# Fitting a minibinder to L-rhamnose mutarotase

The patch of L-rhamnose mutarotase covered by this binder combines a helix, a short helical turn with its adjoining loop, and parts of neighboring strands. A 69-residue minibinder meets that surface mainly through its second and fourth helices. All structures and binding effects described here are computed, and none has been measured.

Target sequence: MPRVSFELRIDPARLDDYLARHSPVWPEMLAEIAASGRRNYSLFLGEGGRLVGYYEVDDDVAAQAYLAASEIATRWEAEMAPFFLGLDGRPDQAATALTEIFHLEDQLAESGSSPVPTTAESRAQ

Starting binder: MSFEEELERLIEDNFERGIPIAVVAAHVAKAPDSRNARIAERLLKENGFNRLAAAIKQRRKKYEREEAQ

Folding the sequences together gives this model.
Amino acid sequence: MPRVSFELRIDPARLDDYLARHSPVWPEMLAEIAASGRRNYSLFLGEGGRLVGYYEVDDDVAAQAYLAASEIATRWEAEMAPFFLGLDGRPDQAATALTEIFHLEDQLAESGSSPVPTTAESRAQ
Amino acid sequence: MSFEEELERLIEDNFERGIPIAVVAAHVAKAPDSRNARIAERLLKENGFNRLAAAIKQRRKKYEREEAQ
């Protein structure tokens, strides 16, 4: 399942309010996130209001199309937008996409492979 | 109208006429191969659609793997 990570900056003066809004997130917004196919979704807060998001999803183009058509997600994003620094008015599209440079299980699978070149048998399905 | 020309038009309409981003995203979801996915990725990055660009990049890589088989 593909992995996605992104970064935003929260206004440090408004961090406490931002955190309170996520404890809890609206139940109906939680349902919309799940319905979009995104899973293992976490937000991490660093120094200076750095916000790093991570989730897994089979098709994030489809997930973004679903959430963009959702009235609930649209209202949530509109309420969250004032918390972010440096935005052009689209918090869901203004986030910096992060590149994955390391994934342990991928590399373990490669190093655990036979030194003999593998055939395509295990991928025939 | 080509996939690229229609995407350019929808991006312009989003900025100028305020059409919903859902319409842009739905068209991007129709990219049928790695070539069109690469075009969409470039146009979306150039116009500030960063998360949608990242999403189509993942689909482009999937297409490239499939096309290389």

The target's helix presents D60, V61, Q64, A65, A68 and A69, its short turn presents Q93, and its strands supply R3, F6 and Y55. Every substitution is in the binder. Each mutant is built from and compared with the working design, meaning the best sequence so far.

## Helix 4 and the target's helix

Judged against the starting binder, A55S is predicted to bind less well. The binder's A55 rests against target D60 and V61, and with serine there the complex has no reliable pose. Serine adds only a hydroxyl, so the likely cost is placing a polar group in a snug site without a good partner.

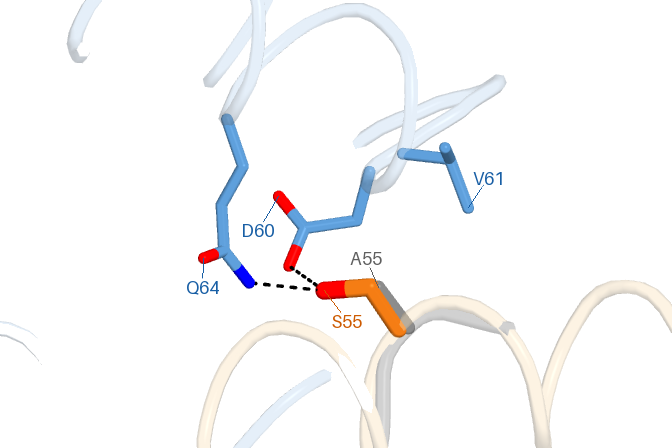
A55S beside target D60, V61 and Q64, with the old side chain in gray, the new one in orange and target residues in blue. Throughout, dashed lines are the polar contacts of just the one model drawn; the description keeps to bonds found in a majority of the models.

Next is A25L+R51A+R59L. Predicted outcome: a large loss of affinity. Originally, binder A25 touches target A65, while binder R59 forms a salt bridge with target D59 and leans on target V61. Binder R51 lies against target F6, Q93 and A95 and hydrogen bonds to target Y55. The mutant cannot be placed with confidence. Losing both arginines plausibly costs packing and polar contacts, though the substitutions' separate shares are unknown.

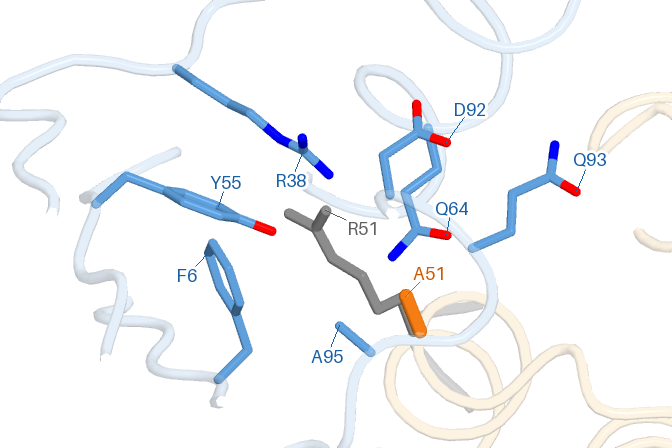
R51A with nearby target residues, including F6, R38, Y55 and Q93.

Let's talk about I56W. It is expected to hurt binding. Tryptophan touches target V61 just as isoleucine does, so the larger ring finds no new partner. Elsewhere, binder N14 loses its hydrogen bond to target R90, binder A22 leaves target A69, and binder R51 loses a backbone hydrogen bond to target Q93. The extra bulk may nudge the whole binder out of position.

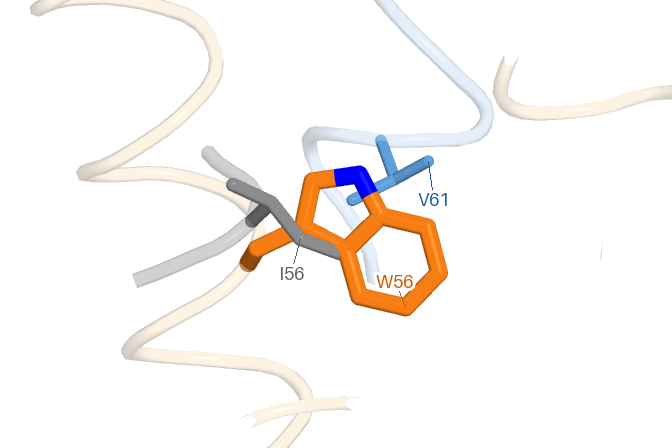
I56W next to target V61.

## The start of helix 4 and the target's aromatic patch

The modelled complex with A29Y+N50F+R51M binds about as tightly as the working design, which remains the starting sequence. On helix 2, Y29 turns a glancing contact with target V61 into packing against target V61 and A62. Binder F50 only grazes the surface and lacks the backbone hydrogen bond that N50 makes with target Q93. Binder M51 keeps the arginine's packing partners and adds target A97, but gives up the hydrogen bond to target Y55. Gains and losses may be cancelling.

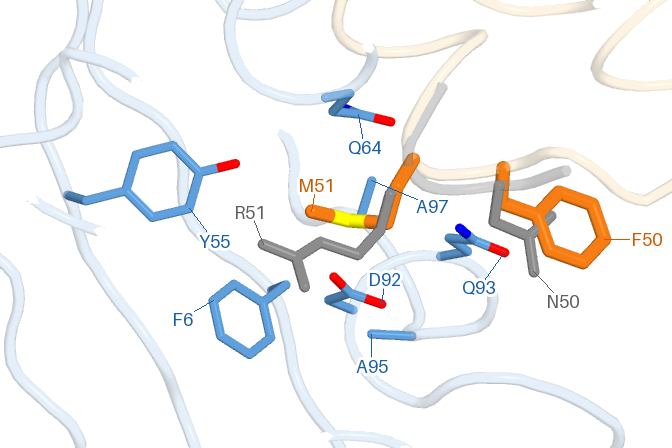
R51M and N50F among target F6, Y55, Q93, A95 and A97.

For R51Q, the binding prediction is unfavorable. Glutamine removes a positive charge that sits close to target R38, yet no dependable pose emerges. Being shorter than arginine and polar at the tip, it may cover target F6 and A95 poorly.

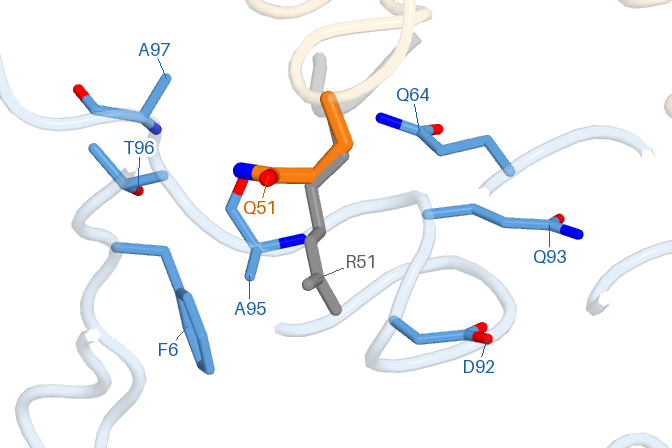
R51Q with target residues including F6, Q64, Q93 and A95.

Under R51A alone, interaction with the target is predicted to be disfavored. Again the binder has no well-defined placement. A methyl group cannot span the surface that arginine covers, which suggests that removing the charge is of little use if the packing goes with it.

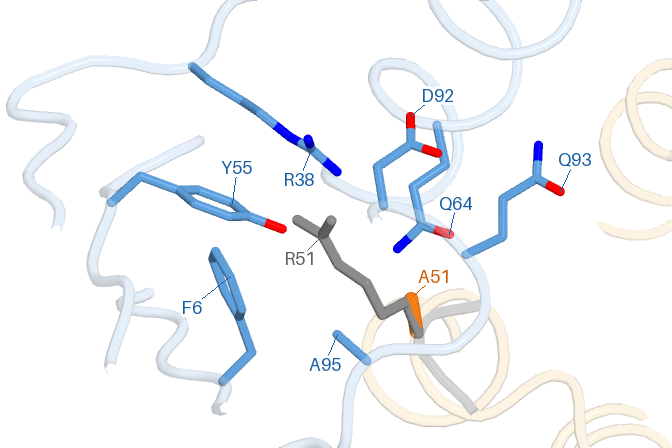
R51A facing target F6, R38, Y55, Q93 and A95.

Compared with the working design, R51M alone improves predicted binding, and it is carried forward. Methionine lies against target F6, Q93, A95 and A97, with backbone hydrogen bonds to target Q64 and Q93. The gain comes despite losing the hydrogen bond to target Y55, along with those from binder N14 to target R90 and from binder L52 to target Q93.

The site appears to favor a long, flexible, nonpolar side chain, which preserves packing without bringing a like charge near target R38. The result also implies that A29Y and N50F, taken together, offset this benefit in the earlier mutant.

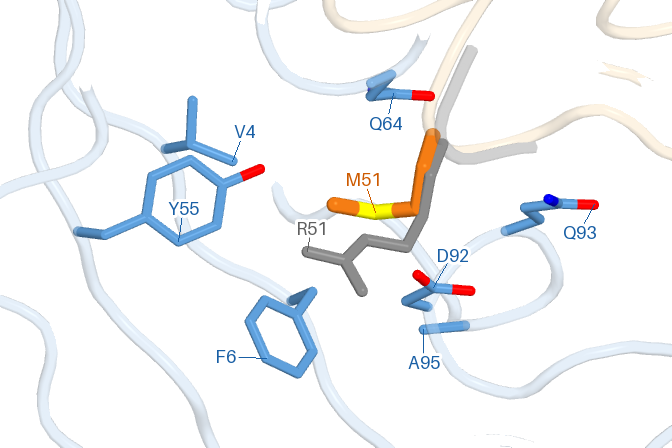
R51M surrounded by target V4, F6, Y55, Q64, D92, Q93 and A95.

## Along helix 4 and the loop before it

Now comes L52F+A55L+I56L. Predicted outcome: a large drop in affinity. In the working design, these binder positions fit against target Q64, D60 and V61, and the mutant yields no trustworthy pose. Enlarging both 52 and 55 could hold the helices apart, although no single substitution can be blamed.

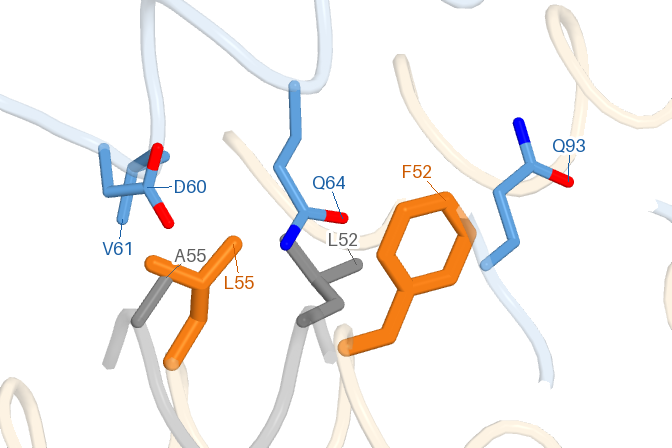
A55L and L52F opposite target D60, V61, Q64 and Q93.

Consider G48H+I56A+Q58L. It is expected to hurt binding badly. Beforehand, binder G48 brushes target Q93 and A94 from a loop, binder I56 rests on target V61, and binder Q58 hydrogen bonds to the backbone of target R3. The mutant's placement is uncertain, so only general chemistry is available as a guide: alanine offers less packing, leucine cannot make a side-chain hydrogen bond, and replacing glycine may strain the loop.

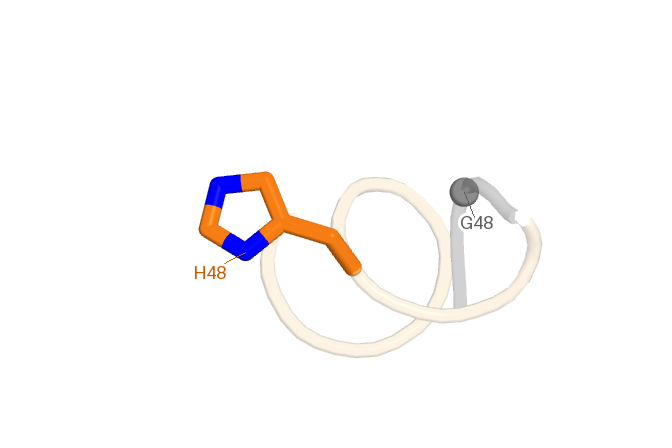
G48H, with the mutant laid onto the working design's pose and no target residue close enough to draw.

The complex with A55Y is predicted to bind far less tightly than the working design. No convincing pose accommodates tyrosine where alanine meets target D60 and V61. Together with the serine result, this points to a position that needs to be both small and nonpolar.

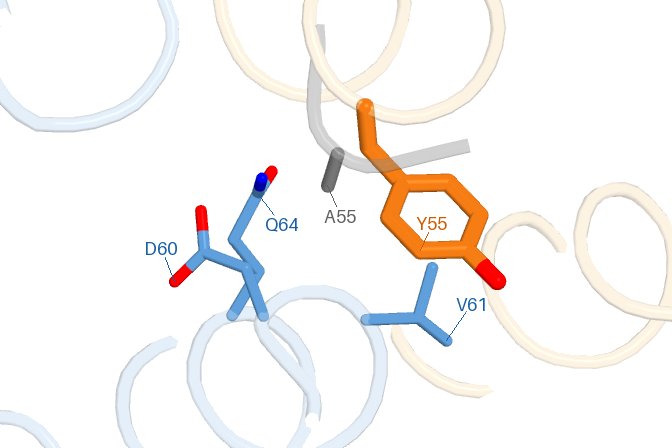
A55Y beside target D60, V61 and Q64.

For A54M+K57N+Q58W, the computed effect on binding is strongly unfavorable. Binder M54 reaches target V4, A97 and L98, where alanine only skims A97. Binder W58 keeps the hydrogen bond to the backbone of target R3 and also packs against target P2 and R3. Position 57 has no lasting contact in either form. These contacts do not explain the loss, and they show that touching more of the target does not guarantee a better design.

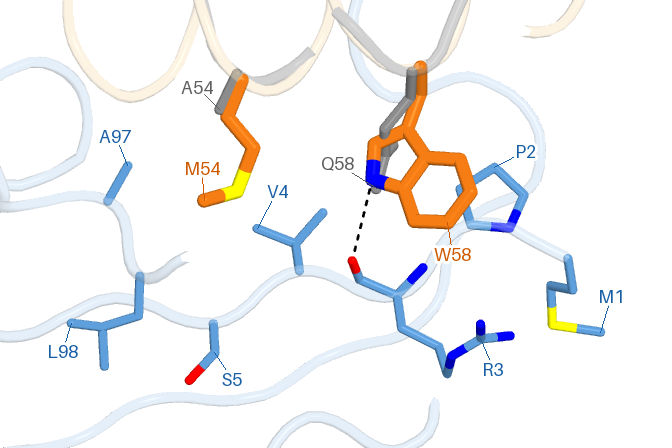
Q58W and A54M near target P2, R3, V4, A97 and L98.

With G48E, the modelled interaction is essentially unaffected, and the substitution is not kept. Glycine's faint contact with target Q93 and A94 gives way to a glutamate with no consistent partner. This loop position seems to contribute little directly.

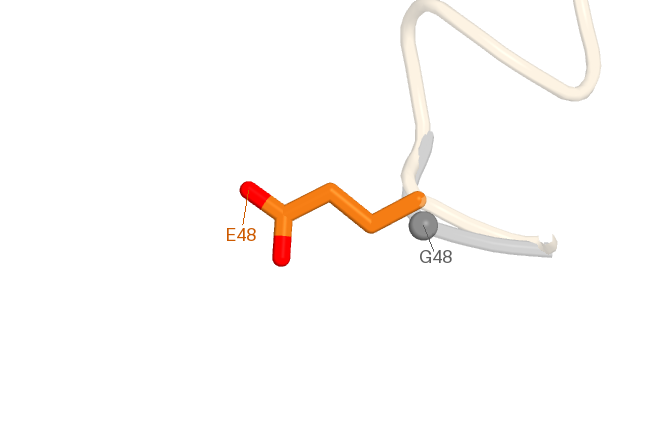
G48E in the binder's loop, with no target residue near enough to appear.

## Where helices 2 and 4 meet the target

Judged against the working design, I21A+A25F+A54S improves predicted binding, and all three substitutions join R51M. Where binder A25 touches only target A65, F25 spreads across target Q64, A65, A68 and Q93. Binder A21 largely withdraws from target Q93, and binder S54 skims target A97 much as alanine does.

One plausible reading is that the flat ring covers the target's small alanines while the shortened residue 21, a helical turn away, makes room for it. None of these substitutions is tested alone, so the credit belongs to the group.

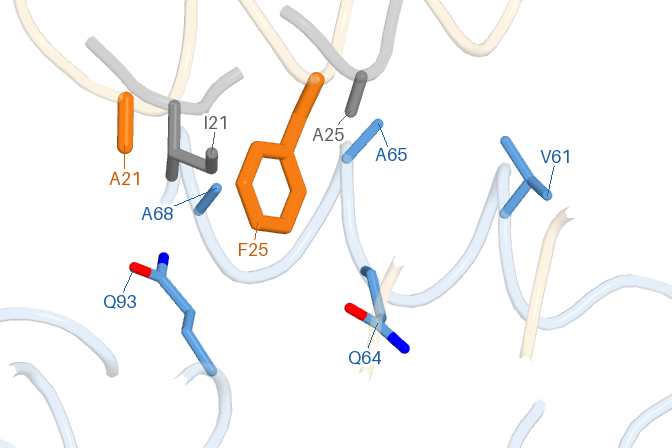
A25F and I21A against target V61, Q64, A65, A68 and Q93.

Next is L52V. Predicted outcome: a gain of affinity, so valine enters the working design. Leucine at this stage contacts target V61 and Q64, with a backbone hydrogen bond to the latter, and valine keeps only the packing on Q64. Binder M51 also loses its backbone hydrogen bond to target Q64, but it now reaches target Y55, while binder V28 gains contact with target V61. The smaller side chain may let its neighbors settle closer.

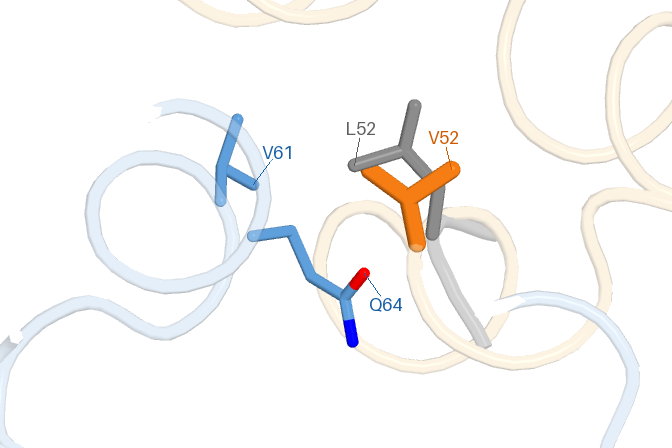
L52V beside target V61 and Q64.

Let's turn to M51L+S54R+I56F. It is predicted to hurt binding severely. Binder L51 loses packing against target Y55, D92 and A95, though it adds a backbone hydrogen bond with the last of these. Binder R54 rests on target A97 and hydrogen bonds to the backbone of target L98, while binder F56 stays on target V61.

The changes spread further. Binder F25 loses target Q64, binder V28 loses target V61, and binder Q58 trades its hydrogen bond to target R3 for contact with target P2. The new contacts apparently fail to make up for the disturbed fit.

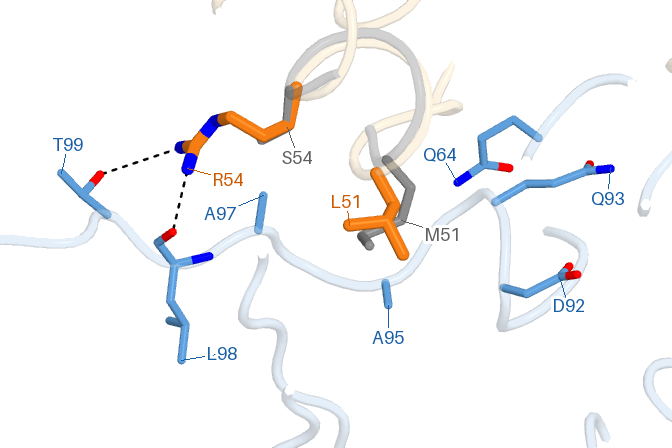
M51L and S54R with target residues including D92, Q93, A95, A97 and L98.

With M51L alone, the modelled complex binds less tightly than the working design. Leucine retains target F6, D92, A95 and A97 and the backbone hydrogen bond with target Q93, but no longer packs against target Y55 or Q93. Both side chains are nonpolar, so shape probably decides the matter: unbranched methionine can reach farther and bend more freely.

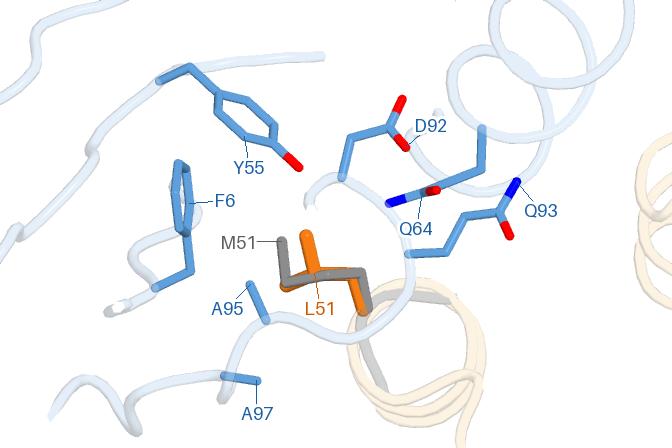
M51L among target F6, Y55, Q64, D92, Q93, A95 and A97.

## Helix 1 and the target

For N14Y, the prediction is no appreciable effect on binding, and the asparagine stays. Although binder N14 hydrogen bonds to target R90 in the starting complex, it has no stable target contact in the working design, and tyrosine makes none either.

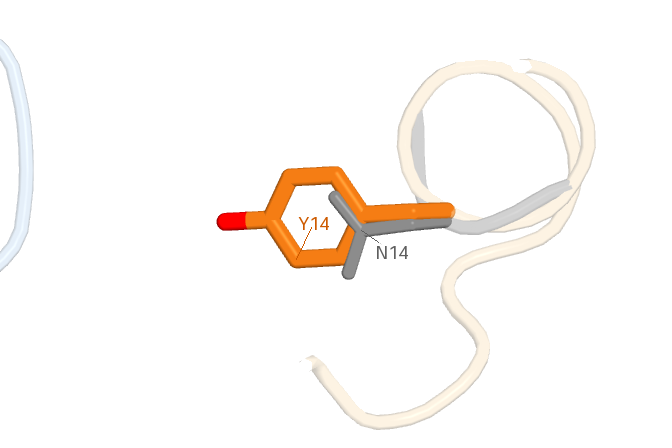
N14Y on helix 1, with no target residue close enough to show.

## What this surface wants

The best design overall carries I21A+A25F+R51M+L52V+A54S. It is predicted to bind far better than the starting sequence, and its interface is modelled with confidence.

Final binder: MSFEEELERLIEDNFERGIPAAVVFAHVAKAPDSRNARIAERLLKENGFNMVASAIKQRRKKYEREEAQ

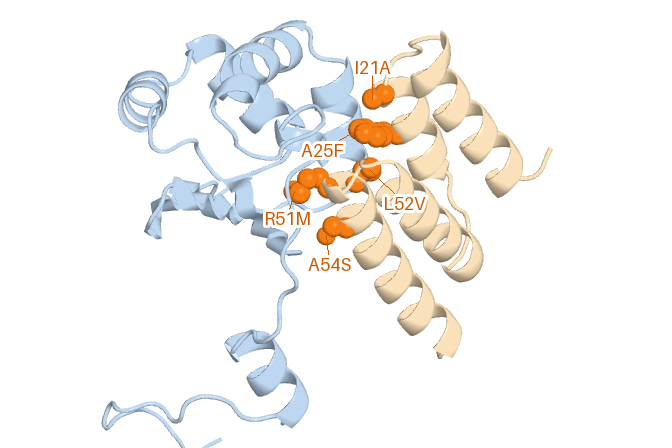
The whole final complex, with the target in pale blue, the binder in pale orange and side chains that differ from the start as orange spheres.

The predictions favor a long, flexible, nonpolar side chain at binder position 51, where methionine covers target F6, Y55, D92, Q93, A95 and A97. On helix 2, they favor phenylalanine at 25, at least when accompanied by A21 and S54, with binder A22 and V28 extending the contact along the target's helix.

On helix 4, compact nonpolar residues fare best against that helix: valine at 52, alanine at 55 and isoleucine at 56. The best design also retains hydrogen bonds from binder N50 to the backbone of target Q93 and A94, another from binder Q58 to the backbone of target R3, and the salt bridge from binder R59 to target D59. None of those three binder residues is changed alone, so their individual worth is uncertain.

Substitutions tried alone at binder positions 14 and 48 make little difference. What the predictions argue against is a short or branched side chain at 51, a polar or bulky one at 55, and an aromatic ring at 56.